Changing a nanobody against the sigma-G inhibitor Gin

The target was Gin, the inhibitor of sigma-G, from a Syntrophomonadaceae bacterium.

Target sequence: MKGKPRQHTPSSGGNLLPRCYFCGEVPALGIHGGVMIKKAFICSACEQDIVNLQVGSSNYRAVINKLKEILG

Starting nanobody, numbered sequentially along the chain: QVQLQESGGGLVQAGGSLRLSCAKSGRTNLSASMGWFRQAPGKEREFVAAITWGSGSTNYADSVKGRFTILRDKGMNTAYLQMNSLEPEDTAVYYCAAIKYGGTSVEDVLFWGQGTQVTVSS

Folding the sequences together gives this model.
């Protein structure tokens, strides 16, 4: 007789690594693919994008405001 | 540097259709979703629809459910908003938006497009 196994398992076996605060991805290297700032993880790809923002642009200001929210 | 280039707006009769496109240039990983907001004359900018790059999950404002469909092409870094059964009250400037992970509001928009006018005549 075939059983119907349940595949729903809360938080187990899914994603135990933090997702990037900005892009929501888990890098291939896990936590080593970025930095933790207080309680937020920022992956290296997003970190590099932040470094390359044009200072004074509206995009820069929006990202800086989110970083300020992390830092309180 | 990063730009959202919108196209596809214009004038259409009520009941008609339009398809908006938004291409992201200047490569960025900073946003998890792309979507549209719109602003009618004398009103505040309001959410229309969004799609998450990774999962393809969609979210729609109640006023457009069943009439608008948001799609993405990950390879082209482009989102599309198919607008069917257009009504005069859909008339607005439509702004493409790139939205951070977990964001649900205008304050979570990291990059805005220039806006494209959609005008629906009766």
């Amino acid at each position: 007789m075939k059983g119907k196994p349940r595949q729903h398992t809360p938080s187990s076996g899914g994603n135990l690594l933090p997702r990037c605060y900005f892009c929501g991805e888990v890098p291939a290297l896990g936590i080593h693919g970025g930095v933790m700032i207080k309680k937020a993880f920022i992956c290296s790809a997003c970190e590099q994008d932040i470094v390359n923002l044009q200072v004074g642009s509206s995009n820069y200001r929006a990202v800086i405001n989110k970083l300020k929210e992390i830092l309180g | 540097q990063v730009q959202l280039q919108e196209s596809g707006g214009g004038l259409v009769q009520a009941g008609g259709s339009l398809r908006l496109s938004c291409a992201k240039s200047g490569r960025t990983n900073l946003s998890a979703s792309m979507g549209w907001f719109r602003q009618a004359p004398g009103k505040e900018r309001e959410f229309v629809a969004a799609i998450t790059w990774g999962s393809g999950s969609t979210n729609y404002a109640d006023s457009v459910k069943g009439r608008f469909t948001i799609l993405r092409d990950k390879g082209m870094n482009t989102a599309y908003l198919q607008m069917n059964s257009l009504e005069p009250e859909d008339t607005a400037v439509y702004y493409c938006a790139a939205i951070k992970y977990g964001g649900t509001s205008v304050e979570d928009v990291l990059f805005w497009g220039q806006g494209t006018q959609v005008t629906v005549s009766s």

All structures and binding changes below were predicted by computer, and none was measured.

The first mutant was E107L, in CDR3 of the binder, where the glutamate's backbone hydrogen-bonded to target K66. With this change present, the binder's hold was predicted to tighten. Leucine kept the backbone bond, while in CDR1, T28 settled against target D49 and N29 lost a hydrogen bond to it. These shifts did not clearly explain the gain, though the negative charge at 107 was apparently dispensable. E107L was carried forward.

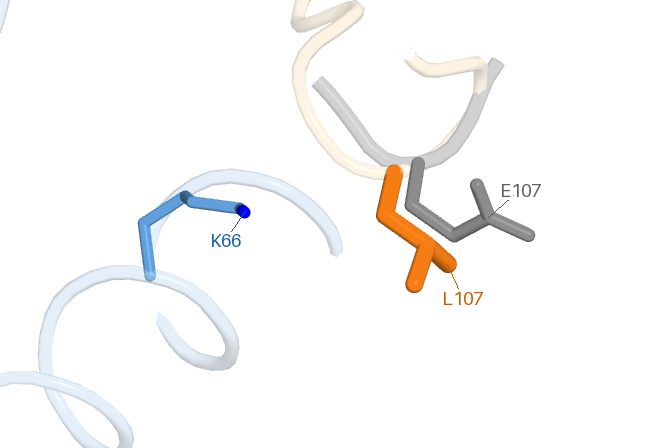
E107L beside target K66, with the old side chain in gray, the new one in orange and the target in blue. Here and below, any dashes link polar atoms that lie close in one sampled model; the discussion ignores those that don't recur across predictions.

Next came G54R in CDR2, where the glycine had no lasting contact with the target. The model suggested that this left binding about as tight as before. Arginine formed a salt bridge with target E25 but also sat near the positive target R19, so attraction and repulsion may have cancelled. The change was not kept.

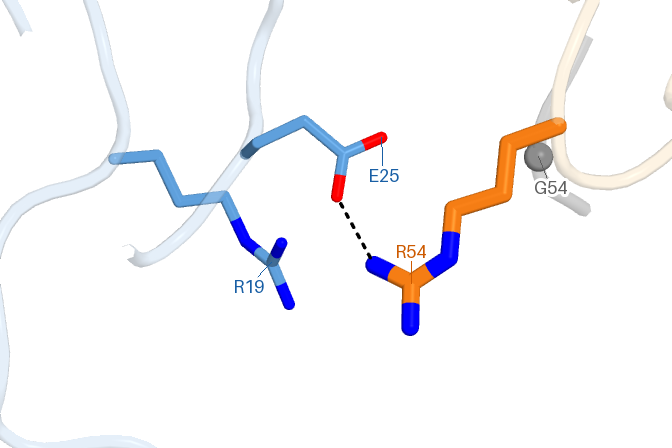
G54R with target R19 and E25.

L110A changed a CDR3 leucine that rested against target F22 and A62. Predicted binding went sharply downward, and the mutant was dropped. The model could not place it reliably on the target, so there were no new contacts to read. Alanine was probably too short to cover the hydrophobic surface that leucine reached.

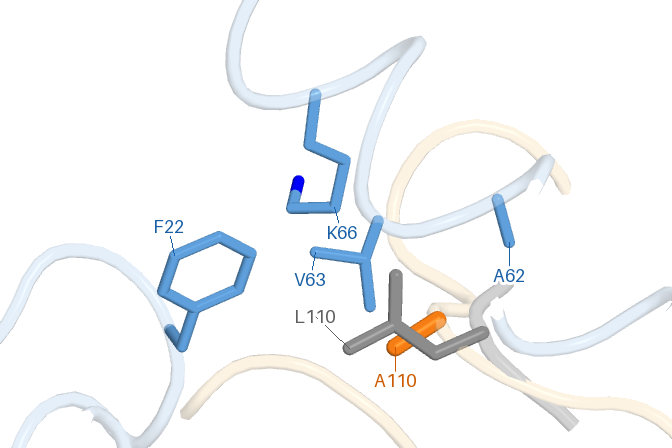
L110A with target F22, A62, V63 and K66.

N29Q lengthened a CDR1 residue that touched target C23 and hydrogen-bonded through its backbone to target D49. The computed effect was essentially neutral, and the change was left out. Glutamine retained the backbone bond and gave up C23, suggesting that the C23 contact contributed little from this position.

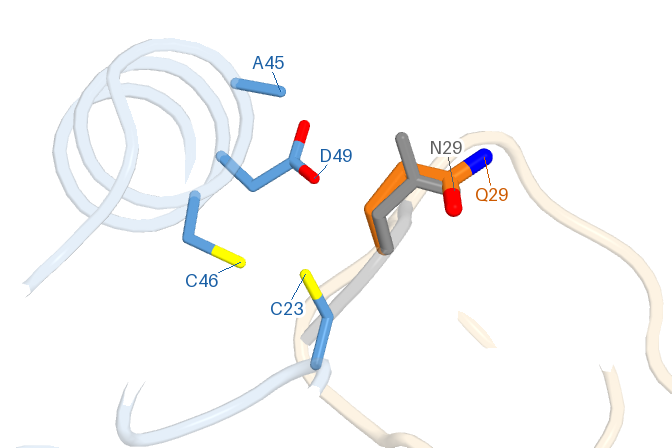
N29Q with target C23, A45, C46 and D49.

L30D/K100D/Y101N/D108M altered CDR1 and CDR3 together. Binder L30 had nestled among target F22, C46, D49, I50 and L53. Binder K100 lay against target Y21, F22 and K66 and hydrogen-bonded to the Y21 backbone. Binder Y101 touched target R19 and G24 and paired backbones with F22, while binder D108 formed a salt bridge with target K66. Introducing these changes gave much looser predicted binding, with no dependable bound structure, and none was kept. Putting a charge in the largely hydrophobic site around position 30 was a plausible cost, but the effects could not be separated.

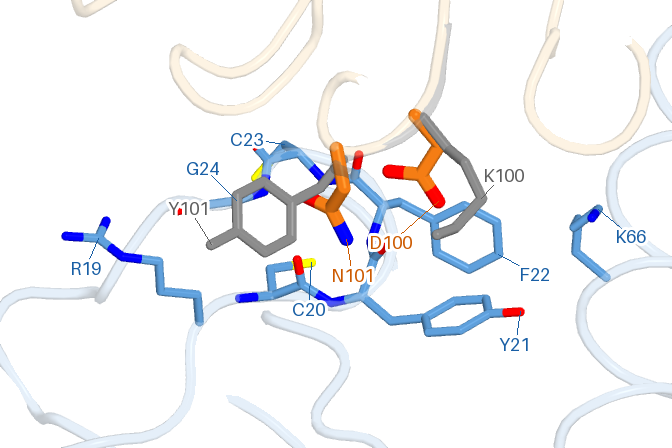
K100D and Y101N, overlaid on the earlier design's pose, with target R19 through G24 and K66.

T28I/N29F/G54R/T104L spanned all three CDRs. Binder T28 had touched and hydrogen-bonded to target D49, and binder N29 had its contact with target C23 and backbone bond to D49. Binder G54 and T104 had no consistent partners. Relative to the best design so far, the modelled interaction became stronger. I28 leaned on D49 without the hydrogen bond, F29 kept the backbone bond, R54 sat near target R19, and L104 still had no regular partner. Binder L110 also reached target V63. Improved nonpolar packing may have helped, but no single change could be credited, and G54R alone had been about neutral. All four were carried forward alongside E107L.

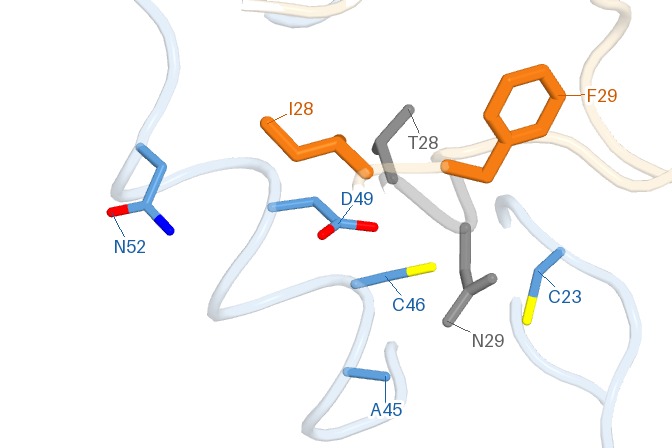
N29F and T28I with target C23, A45, C46, D49 and N52.

The next mutant was A32R/R54D/K100L/L110V. In CDR1, A32 had touched target C23, and in CDR2, R54 was near target R19. Binder K100 lay along target Y21, F22 and K66, and binder L110 met target F22, A62 and V63. By the prediction, this set left the binder holding far less tightly, and it was discarded. No trustworthy pose emerged. Several changes surrounded target F22 and C23, so a disturbed fit to that loop was one possible cause.

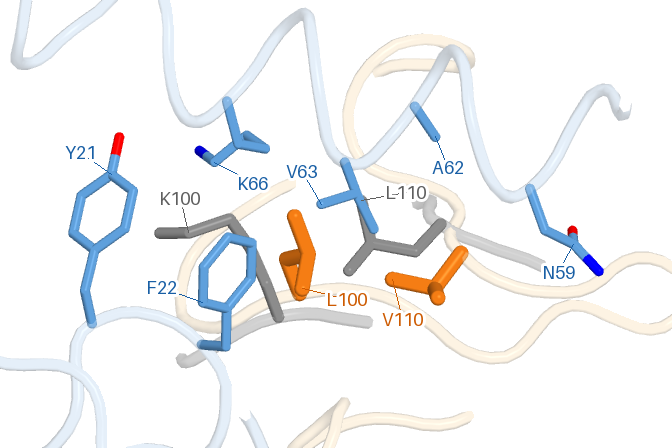
K100L and L110V with target Y21, F22, N59, A62, V63 and K66.

L30V changed only the CDR1 leucine seated between target F22, C46, D49, I50 and L53. The direction of computed binding was steeply down, so leucine stayed. The model found no convincing arrangement for the complex. Valine is shorter and branches closer to the backbone, and it probably could not fill the same space.

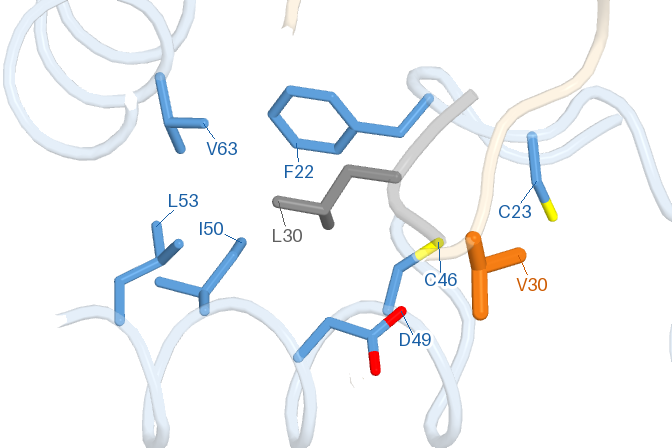
L30V, overlaid on the earlier design's pose, with target F22, C46, D49, I50, L53 and neighbors.

L30I replaced the same leucine, in the same pocket, with its isomer. This was predicted to be highly unfavorable and was not adopted. Isoleucine still touched target C46 and D49 but lost F22, I50 and L53, and binder L110 came away from target A62. Since the two side chains match in size and are similarly hydrophobic, the likely problem was shape, with leucine's more distant branch reaching parts of the pocket that isoleucine missed.

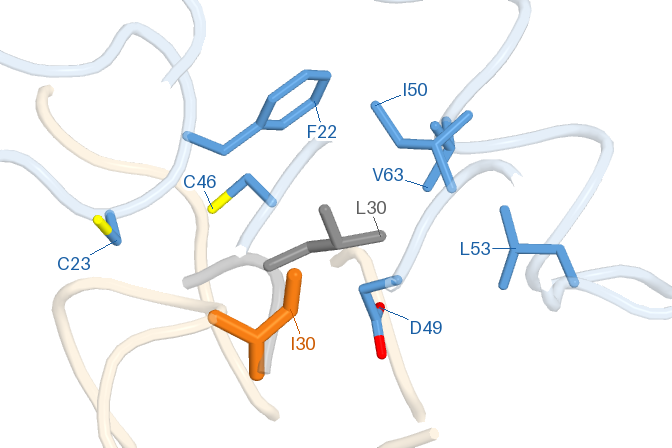
L30I with target F22, C46, D49, I50, L53 and neighbors.

K100L was then tried alone, at the CDR3 lysine that ran alongside target Y21, F22 and K66 and bonded to the Y21 backbone. With leucine introduced, the model showed far looser binding and could not settle on a pose. Lysine was retained. Its long, flexible chain can lie against aromatic rings while presenting a polar tip, a combination that leucine presumably could not supply.

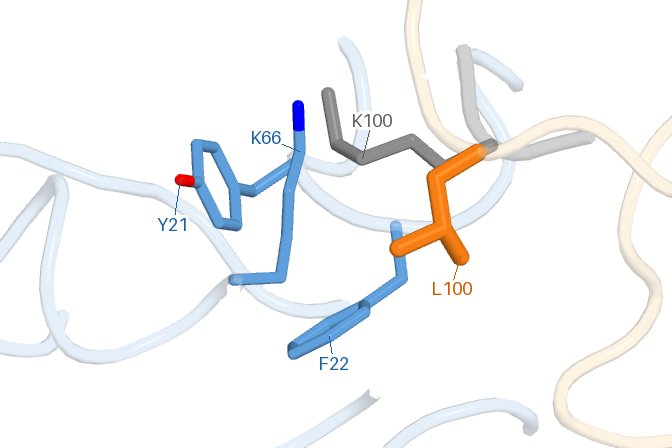
K100L with target Y21, F22 and K66.

I28L/D108E/V109A/L110Y followed. Binder I28 had rested on target D49, and binder D108 was salt-bridged to target K66. Binder V109 only grazed target A62, while binder L110 sat against target F22, A62 and V63. Compared with the best design so far, the predicted interaction was much weaker, and the set was rejected. The binder's placement was uncertain. Tyrosine may have been too bulky at 110, although the other changes could also have contributed.

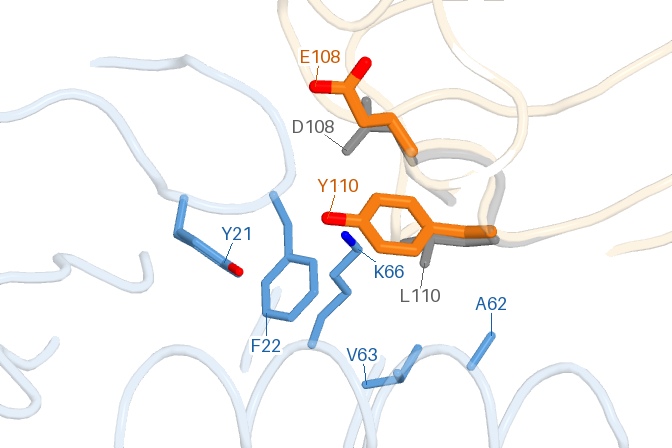
L110Y and D108E, overlaid on the earlier design's pose, with target Y21, F22, A62, V63 and K66.

K100V returned to the binder lysine that contacted target Y21, F22 and K66. With valine there, the binder's grip was expected to loosen greatly, and the change was dropped. Valine still touched Y21 and K66 but lost F22 and the bond to the Y21 backbone. The binder also shifted: its F29 moved onto target F22, C46 and D49, its L30 left F22 and C46, and its I28 left D49. Lysine's reach therefore seemed to help position CDR1 as well as CDR3.

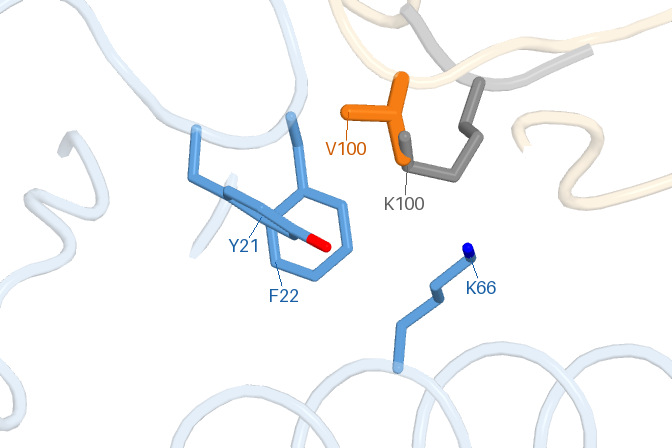
K100V with target Y21, F22 and K66.

L110N put a polar side chain of similar size in place of the binder leucine facing target F22, A62 and V63. According to the model, this left binding far less tight, with no reliable pose, so leucine remained. An amide would probably find few hydrogen-bond partners on that nonpolar patch. Together with L110A, this suggested that the site needed both bulk and hydrophobicity.

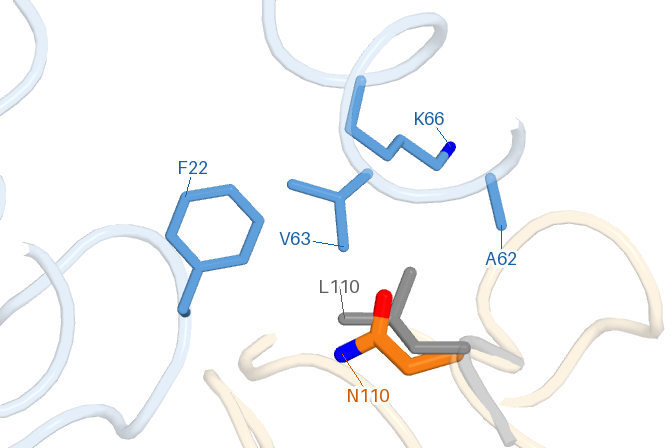
L110N, overlaid on the earlier design's pose, with target F22, A62, V63 and K66.

A32Y enlarged the CDR1 alanine that sat against target C23. Predicted binding fell a long way, and alanine was kept. Without a credible bound structure the cause was uncertain, but there was probably no room for an aromatic ring so close to the target loop.

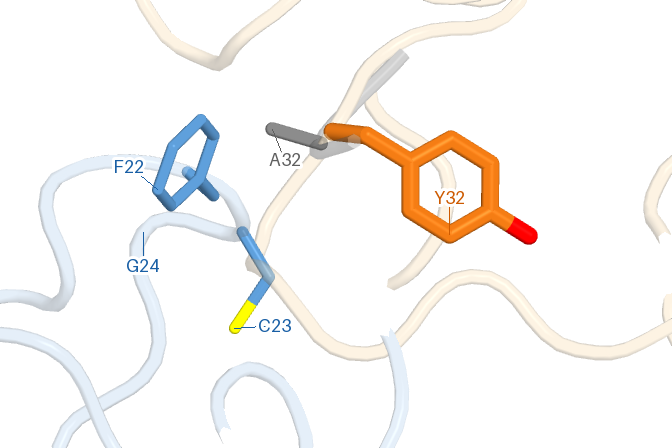
A32Y with target F22, C23 and G24.

L30A shortened the binder leucine surrounded by target F22, C46, D49, I50 and L53. The computed effect was strongly unfavorable, and the mutant was set aside. Alanine made no persistent contact, and binder F29 instead met target D49, I50 and V63. Binder K100 lost target F22 and its bond to Y21, while binder L110 lost target A62. The neighboring phenylalanine appeared to move toward the vacated space without making up for leucine.

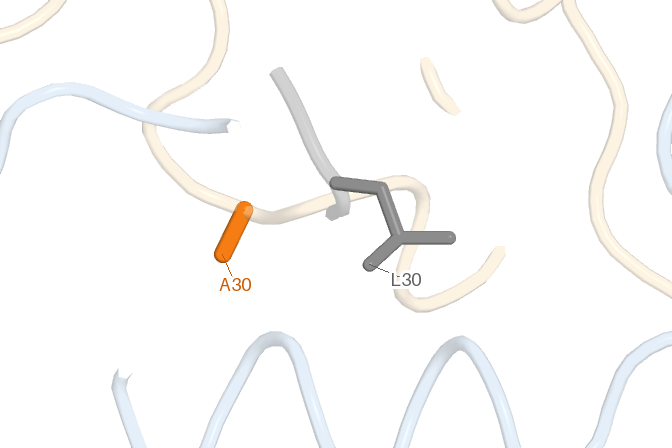
L30A, with the old binder overlaid on the new pose and no target residue near enough to draw.

S55G removed the side chain of a CDR2 serine that had no stable contact with the target. Introducing it gave tighter predicted binding, and it was carried forward. Glycine had no stable contact either. Binder V2 regained a backbone hydrogen bond to target N59, while the bond from binder K100 to target Y21 and the salt bridge from binder D108 to target K66 disappeared. The contacts did not explain the gain, though glycine's flexibility may have let CDR2 sit more comfortably.

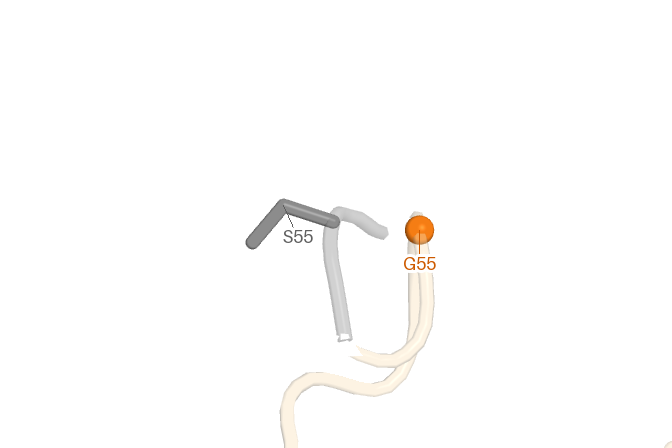
S55G, with no target residue near enough to draw.

Y101E changed the CDR3 tyrosine that lay against target R19 and G24 and shared a backbone hydrogen bond with target F22. Against the best design so far, the modelled interaction was far weaker, and tyrosine stayed. Glutamate kept the backbone bond and G24 but lost R19, despite their opposite charges. The broad aromatic ring probably suited that arginine better than a negative charge did.

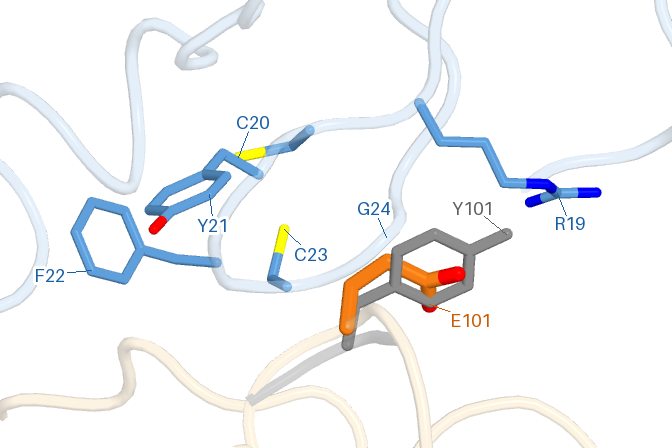
Y101E with target R19 through G24.

The best design overall was the one obtained with S55G, carrying T28I/N29F/G54R/S55G/T104L/E107L. It was predicted to bind far better than the starting nanobody, with moderate confidence in the modelled interface.

Final sequence: QVQLQESGGGLVQAGGSLRLSCAKSGRIFLSASMGWFRQAPGKEREFVAAITWRGGSTNYADSVKGRFTILRDKGMNTAYLQMNSLEPEDTAVYYCAAIKYGGLSVLDVLFWGQGTQVTVSS

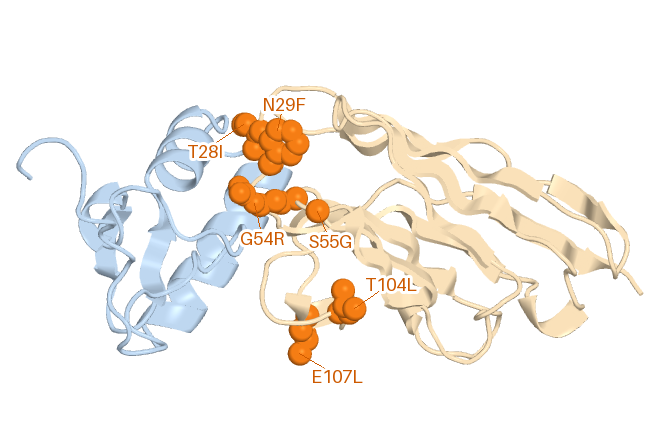
The whole final complex, with the target in pale blue, the binder in pale orange and side chains that differ from the start as orange spheres.

The predictions favored a binder that fitted closely around target F22 and the nearby helices. They called for leucine at binder position 30, reaching target F22, C46, D49 and I50, and leucine at 110, which finished against target F22 and K66. They also preferred a long lysine at 100 beside target Y21 and F22, an aromatic tyrosine at 101 against target R19, and a small alanine at 32 against target C23.

There was more freedom at binder positions 29 and 107, which bonded through their backbones, and in CDR2. Leucine at 107 and glycine at 55 each improved predicted binding alone, whereas I28, F29, R54 and L104 were shown to help only as a group. The changes to avoid, by these predictions, were shorter or differently branched side chains at 30 and 100, a tiny or polar one at 110, a bulky one at 32, and an acid in place of the ring at 101.